# Side-chain swaps in a minibinder against a Streptomyces DUF7718 protein

The starting design was a 73-residue minibinder modelled along a strand of its target, a DUF7718 domain-containing protein from Streptomyces.

Target sequence: MANNGGKGRKLANMGVAPKPPLYSPPTVPPADEVDYAMDLDGENKLYVRLRTYRGRIVDFAIMQRTLLYERWEEIARIDCCGGTIHRHLFSRDGEILLDHDLIRDIPHGEGSWAVVDDGYLPALDELQERWESNLRRWRDGR

Starting binder sequence: MRRRRRRRRVIIEVEIPFINRNNRLGSLEIRITFSPDGDDDSFDNALRFLRRIIRSSPRLVRIFAVEVTIRLV

The predicted pose of the binder on its target:
């Protein structure tokens, strides 16, 4: 227990490393905005927000929402914030049950827009396939 | 008024009522907002994304109408 020299030598390079830059969408000029909503069954919808630049999707958020009384409540989301394409699941109380569940890393340089643009349709398909399961979870309080 | 310069935005709104696979009525509601002044291809890109959104919506089994409104703001 007192001698961790071998582990210490292997871990010496695990000190402070430069933090890699995180992907951000372009800001100059500002990207265009696209919003759309698709009804799933009248009381449930996917709400989609895209940012587009030179014909490509450079940012997206896809949100599953359900109608409760007169308010739309968020159940699940897939988005690109923070340098990854990732999932969130929410409780009935709005708490984050699953946070930043990784789908794909977005590189911080060349090829970043292709990763985002290519990731949009699979993310949309995932929510279109899973929305009933997500709703059932949410209604059960889980 | 011609001497006042401000950035105009174009808003394309599309509503597509459809019948889904469960034979129930739904709608696809799309809003594209862009500035025509800053990008030579902005309108063409907006139309390309509109087409892309419609093609990515496999739940559309039967479409009865497409309603389009285009506004300057």
């Amino acid at each position: 227990m007192a001698n961790n020299g071998g582990k210490g030598r292997k871990l010496a390079n695990m000190g402070v490393a430069p933090k890699p830059p995180l992907y951000s969408p372009p800001t100059v000029p500002p990207a265009d905005e696209v919003d759309y909503a698709m009804d799933l069954d009248g009381e449930n919808k996917l709400y989609v927000r895209l940012r587009t630049y030179r014909g490509r999707i450079v940012d997206f958020a896809i949100m599953q929402r359900t109608l409760l009384y007169e308010r739309w409540e968020e159940i699940a989301r897939i988005d690109c914030c923070g340098g990854t394409i990732h999932r969130h699941l929410f409780s009935r109380d709005g708490e984050i049950l699953l946070d930043h569940d990784l789908i794909r890393d977005i590189p911080h340089g060349e090829g970043s827009w292709a990763v985002v643009d290519d990731g949009y349709l699979p993310a949309l398909d995932e929510l279109q396939e899973r929305w009933e399961s997500n709703l059932r979870r949410w209604r059960d309080g889980r | 008024m011609r001497r006042r310069r401000r950035r105009r935005r174009v808003i394309i709104e599309v509503e597509i009522p459809f019948i889904n696979r469960n034979n129930r009525l739904g709608s696809l509601e799309i809003r594209i907002t862009f500035s025509p002044d800053g990008d030579d291809d902005s309108f063409d890109n907006a139309l390309r994304f509109l087409r892309r959104i419609i093609r990515s919506s496999p739940r559309l089994v039967r479409i009865f109408a497409v309603e389009v409104t285009i506004r300057l703001v």

Residues belong to the binder unless assigned to the target. The binder's second strand paired with the target through backbone hydrogen bonds from Ser27, Glu29, Arg31 and Thr33 to target Asp39, Ala37, Asp35 and Glu33, respectively. Alternating with these, Leu28, Ile30, Ile32 and Phe34 covered target Met38, Tyr36, Val34 and Asp32. The first helix added contacts through Phe49, Arg52 and Ile53.

All structures were computed, and each effect was judged from the modelled interface rather than measured. Each mutant was compared with the parent, the best design at that point.

## 1. p.Glu29Lys and p.Phe49Tyr

Together, p.Glu29Lys and p.Phe49Tyr left predicted binding essentially unchanged, and neither was kept. Lys29 preserved the backbone bond to target Ala37 despite the charge reversal. Phe49 had rested against target Thr52, Gly55, Arg56 and Ile57; tyrosine retained the first two contacts and hydrogen-bonded to the target backbone at Gly55 and Arg56. Ser27 lost one bond to target Asp39.

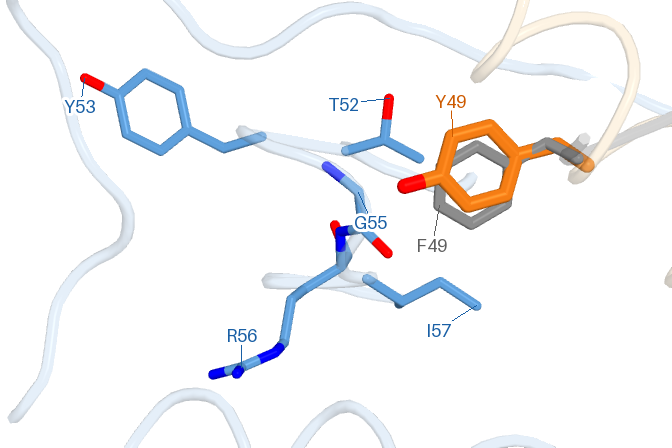
The p.Phe49Tyr swap is shown with the old side chain gray, the new one orange, and target Thr52, Tyr53, Gly55, Arg56 and Ile57 blue. The close-ups each come from a single predicted structure, whose polar contacts are dashed; the text goes by what most predictions agree on, which may be fewer bonds.

## 2. p.Ser27Pro

The p.Ser27Pro swap gave a predicted loss and was dropped. Serine had made several hydrogen bonds with target Asp39, whereas the mutant could not be placed reliably. Proline lacks an amide hydrogen and restricts the backbone, so it probably disturbed strand pairing.

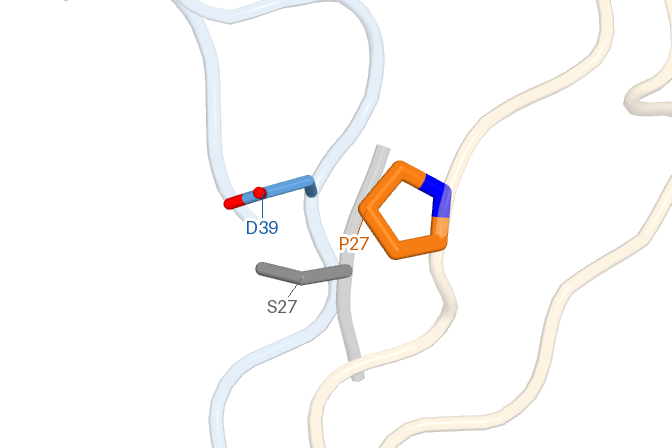
The p.Ser27Pro swap appears beside target Asp39.

## 3. p.Ile53Ala

A predicted loss followed p.Ile53Ala, and the parent stood. Isoleucine had reached from the helix to target Tyr36, which alanine only grazed, and Arg52 no longer lay against target Ile57. A methyl group was probably too small to seat the helix.

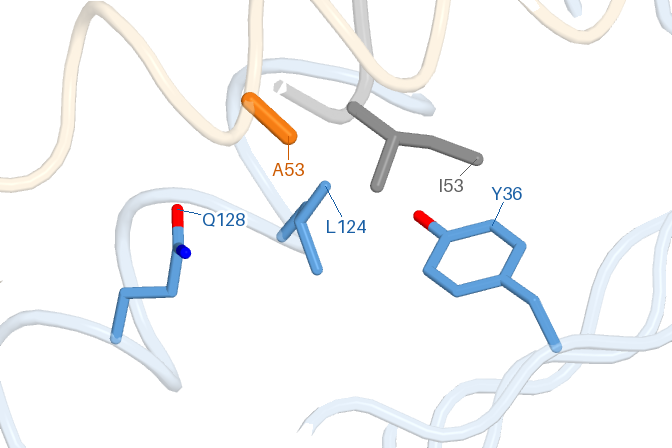
With the old binder overlaid on the new pose, p.Ile53Ala is shown near target Tyr36, Leu124 and Gln128.

## 4. p.Arg31Val

The p.Arg31Val mutant showed a predicted gain and became the parent. Position 31 kept its backbone bond to target Asp35, while Phe18 gained contact with target Met38 and Ser27 lost one bond to target Asp39. The local contact did not explain the gain, although valine's preference for strands may have steadied the pairing.

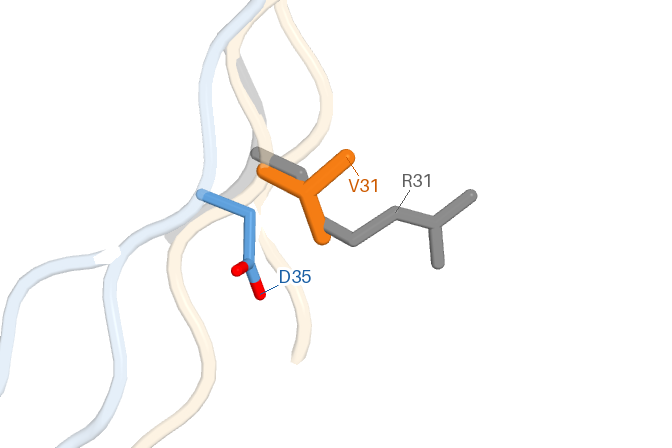
The p.Arg31Val swap is drawn with target Asp35.

## 5. p.Phe34Leu and p.Asp39Glu

Combining p.Phe34Leu with p.Asp39Glu produced a predicted loss, so both were discarded. Leu34 scarcely reached target Asp32, where the aromatic ring had rested. In the loop, Glu39 brushed target Tyr53 and Arg54, whereas aspartate had lacked a lasting partner. The Ser35 backbone gained a bond to target Asp32, but Phe18 left target Met38. Reduced packing may have mattered, though neither swap was tested alone.

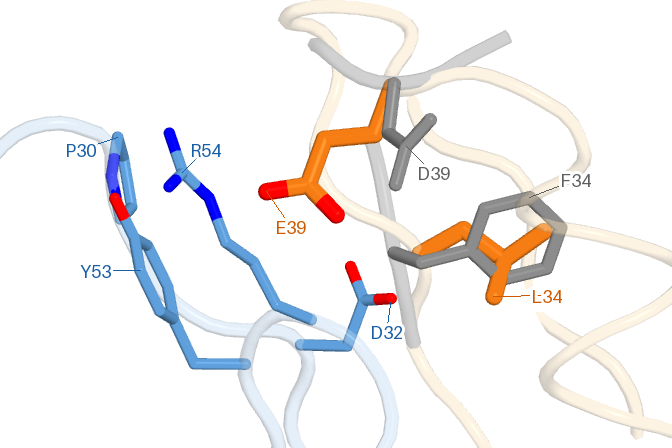
The p.Phe34Leu and p.Asp39Glu swaps appear with target Pro30, Asp32, Tyr53 and Arg54.

## 6. p.Arg59Ala

The loop swap p.Arg59Ala brought a predicted loss and was not retained. Arginine had lain against target Met38, Leu40 and Gln128 and bonded to that leucine's backbone; alanine held none of these contacts. Phe18 also lost target Met38. New contacts from Pro58 to target Gln128 and from Ser27 to target Asp39 apparently could not replace arginine's reach.

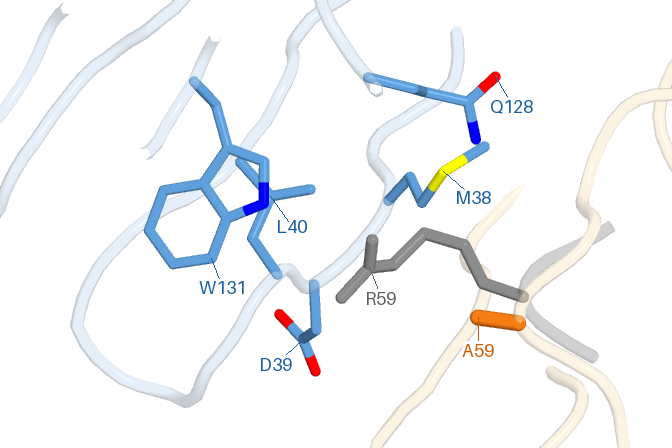
Target Met38, Asp39, Leu40, Gln128 and Trp131 are shown around p.Arg59Ala.

## 7. p.Arg9Gln and p.Arg48Lys

Pairing p.Arg9Gln with p.Arg48Lys led to a predicted loss, leaving the parent in place. Neither position 9 in the first strand nor position 48 in the helix engaged the target consistently, before or after, so the contacts offered no explanation.

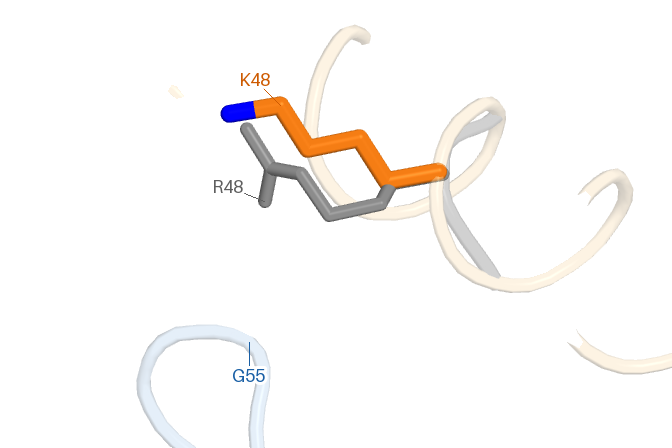
The p.Arg48Lys swap is shown with target Gly55.

## 8. p.Ile53Phe

With p.Ile53Phe, the predicted loss was large, and the mutant was set aside. Isoleucine had fitted against target Tyr36, but no dependable pose emerged with phenylalanine. Taken with the alanine result, this suggested a site suited to a medium-sized aliphatic group.

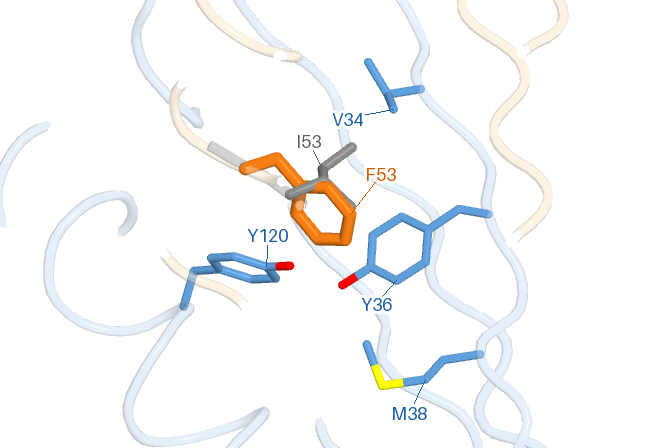
The p.Ile53Phe swap appears with target Val34, Tyr36, Met38 and Tyr120.

## 9. p.Gly26Leu and p.Ser57Asn

Introducing p.Gly26Leu and p.Ser57Asn yielded a predicted gain, and both were carried forward. Gly26, in the pairing strand, had hardly met target Asp39, whereas leucine lay across target Asp39 and Asp41. Loop position 57 exchanged a glancing contact with target Met38 for a hydrogen bond to target Gln128. Arg21 also formed a salt bridge with target Glu129, and Ser56 settled against target Leu121. The longer side chains plausibly widened the interface, but this mutant did not separate their contributions.

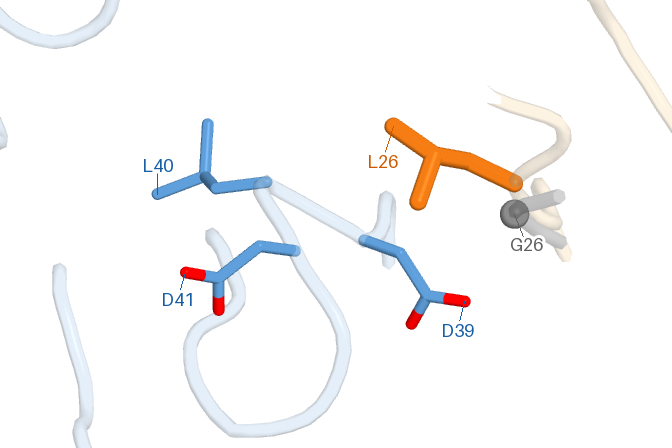
The p.Gly26Leu swap is drawn beside target Asp39, Leu40 and Asp41.

## 10. p.Leu28Ile

The p.Leu28Ile swap caused a large predicted loss and was rejected. Leucine had contacted target Tyr36 and Met38, but isoleucine held only the latter. Phe18, Arg21 and Ser56 lost target Met38, Glu129 and Leu121, respectively, although Ser27 regained a bond to target Asp39. Since the two side chains are isomers, branching closer to the backbone probably spoiled the fit.

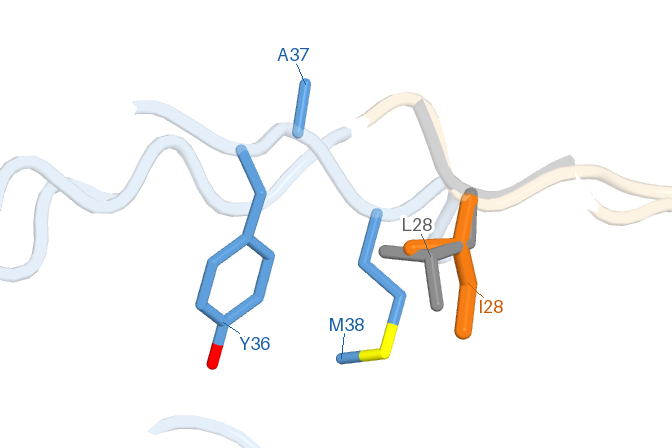
Target Tyr36, Ala37 and Met38 are shown alongside p.Leu28Ile.

## 11. p.Leu26Ala

For p.Leu26Ala, the outcome was a large predicted loss, so leucine stayed. Alanine lost target Asp41 and only skimmed target Asp39. Asn57 traded its bond to target Gln128 for contact with target Met38, and Phe18 and Ser56 lost their packing. This single swap showed that the parent's prediction depended on Leu26, whose bulk may have helped position the wider interface.

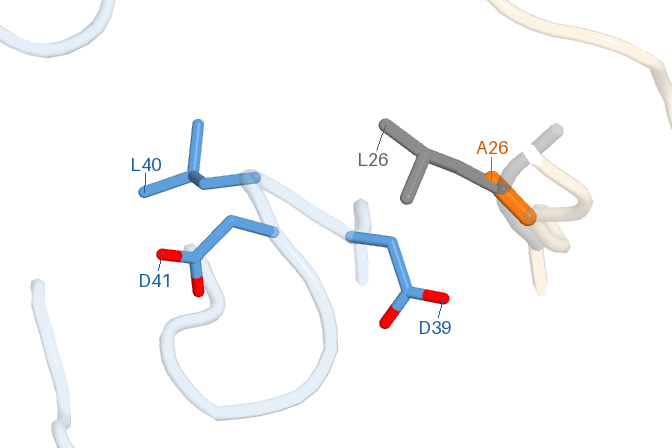
The p.Leu26Ala swap appears with target Asp39, Leu40 and Asp41.

## 12. p.Arg52Lys

The p.Arg52Lys mutant registered a predicted loss and was dropped. Arginine had leaned on target Ile57 and formed a salt bridge with target Asp117. Lysine sustained neither, and the bridge from Arg21 to target Glu129 also disappeared. Positive charge alone seemed insufficient without arginine's broad guanidinium group.

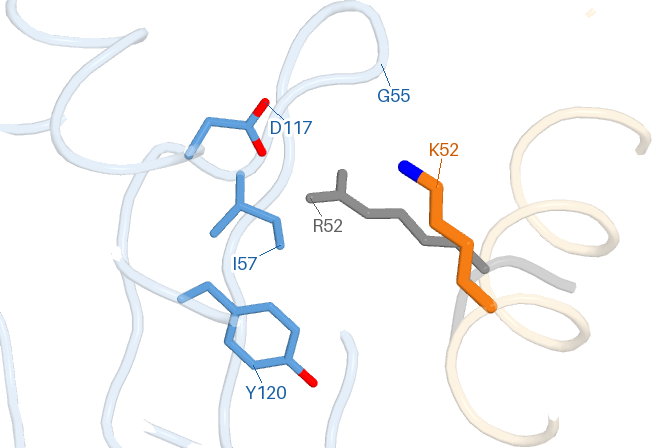
The p.Arg52Lys swap is shown near target Gly55, Ile57, Asp117 and Tyr120.

## 13. p.Asn22Arg

A predicted gain accompanied p.Asn22Arg, which entered the parent. The loop asparagine had lacked a stable target contact, and arginine only just reached target Glu132. Elsewhere, binder Asp39 formed a salt bridge with target Arg54, and Arg52 bonded to the backbone of target Gly55. Attraction to the acidic target helix may have contributed, though the direct contact explained little.

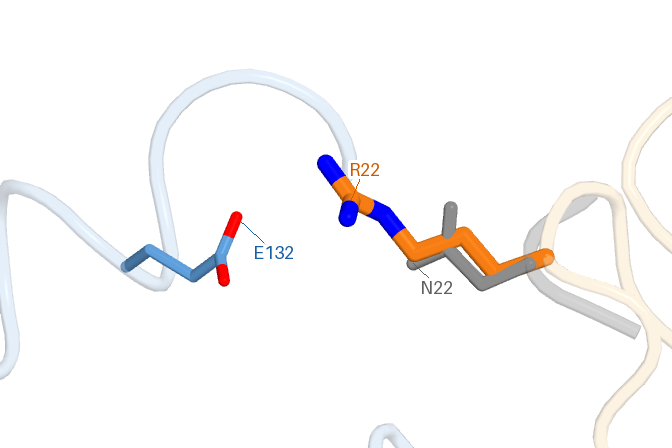
The p.Asn22Arg swap is drawn with target Glu132.

## 14. p.Asp40Gly

The p.Asp40Gly swap was about neutral in the prediction and was not adopted. Neither residue at this loop position held the target. The neighboring bridge from binder Asp39 to target Arg54 vanished, suggesting that it contributed little.

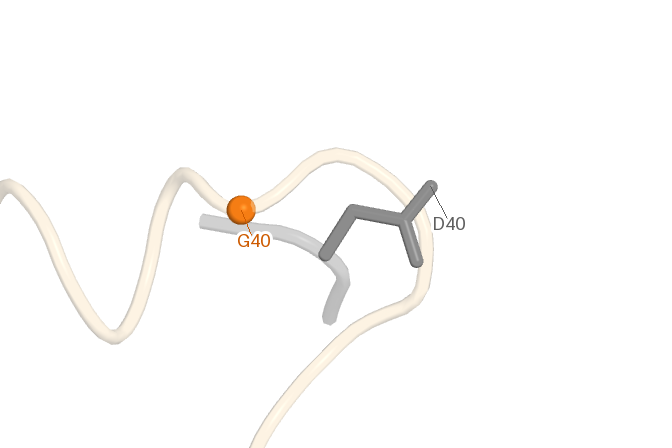
The p.Asp40Gly swap is shown with no target residue close enough to draw.

## 15. p.Val10Ala and p.Ser56Gly

Predicted binding held roughly steady with p.Val10Ala and p.Ser56Gly, and the parent was retained. Strand position 10 had no persistent target contact in either form. In the helix, glycine reduced serine's packing against target Leu121 to a faint touch, which seemed tolerable in this pair.

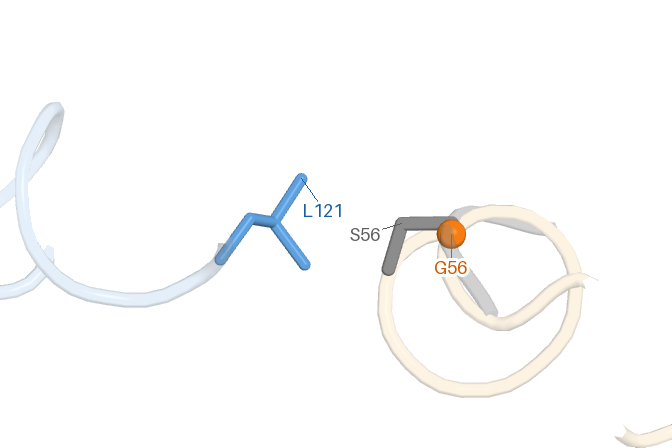
The p.Ser56Gly swap appears beside target Leu121.

## 16. p.Arg8Asp and p.Phe49Met

The combination of p.Arg8Asp and p.Phe49Met made no clear predicted difference and was not kept. Loop position 8 remained without a regular partner. Phe49 had contacted target Val34, Leu50, Thr52, Gly55 and Ile57, and methionine preserved the last three, while Arg52 gained a bond to the backbone of target Asp117. A flexible hydrophobic chain apparently covered enough of this patch.

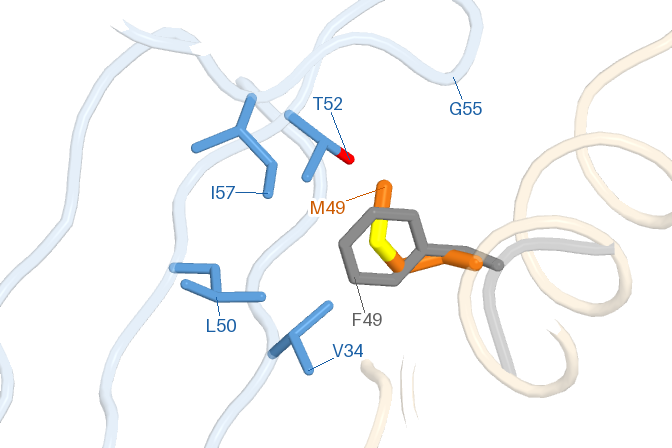
Target Val34, Leu50, Thr52, Gly55 and Ile57 are drawn around p.Phe49Met.

## Final design and target preferences

The best design was mutant 13, which carried p.Asn22Arg, p.Gly26Leu, p.Arg31Val and p.Ser57Asn. It showed a large predicted gain over the start and a confidently modelled interface.

Final binder sequence: MRRRRRRRRVIIEVEIPFINRRNRLLSLEIVITFSPDGDDDSFDNALRFLRRIIRSNPRLVRIFAVEVTIRLV

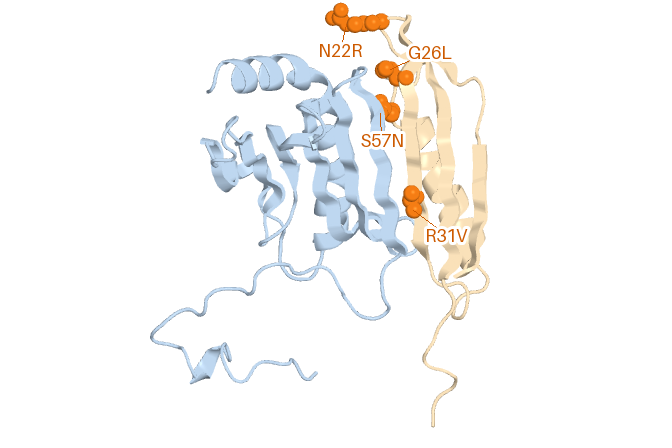
The final complex is shown with the target pale blue, the binder pale orange, and side chains that differ from the start as orange spheres.

The predictions favored a binder strand paired with target residues 33 to 39, with valine at 31 and hydrophobic side chains covering target Val34, Tyr36 and Met38. Leucine was strongly preferred to alanine at 26 and to isoleucine at 28. In the helix, isoleucine suited position 53, while position 49 accepted other large side chains in double mutants.

Around this core, the predictions favored long polar side chains directed at the target's helical residues: Arg52 at target Asp117, Arg22 near target Glu132, and Arg59, which bridged target Asp125 and Glu129 in the final model. Asn57 bonded to target Gln128, although its benefit was never isolated. The predictions argued against proline at 27, trimming 26, 53 or 59 to alanine, phenylalanine at 53, and lysine at 52.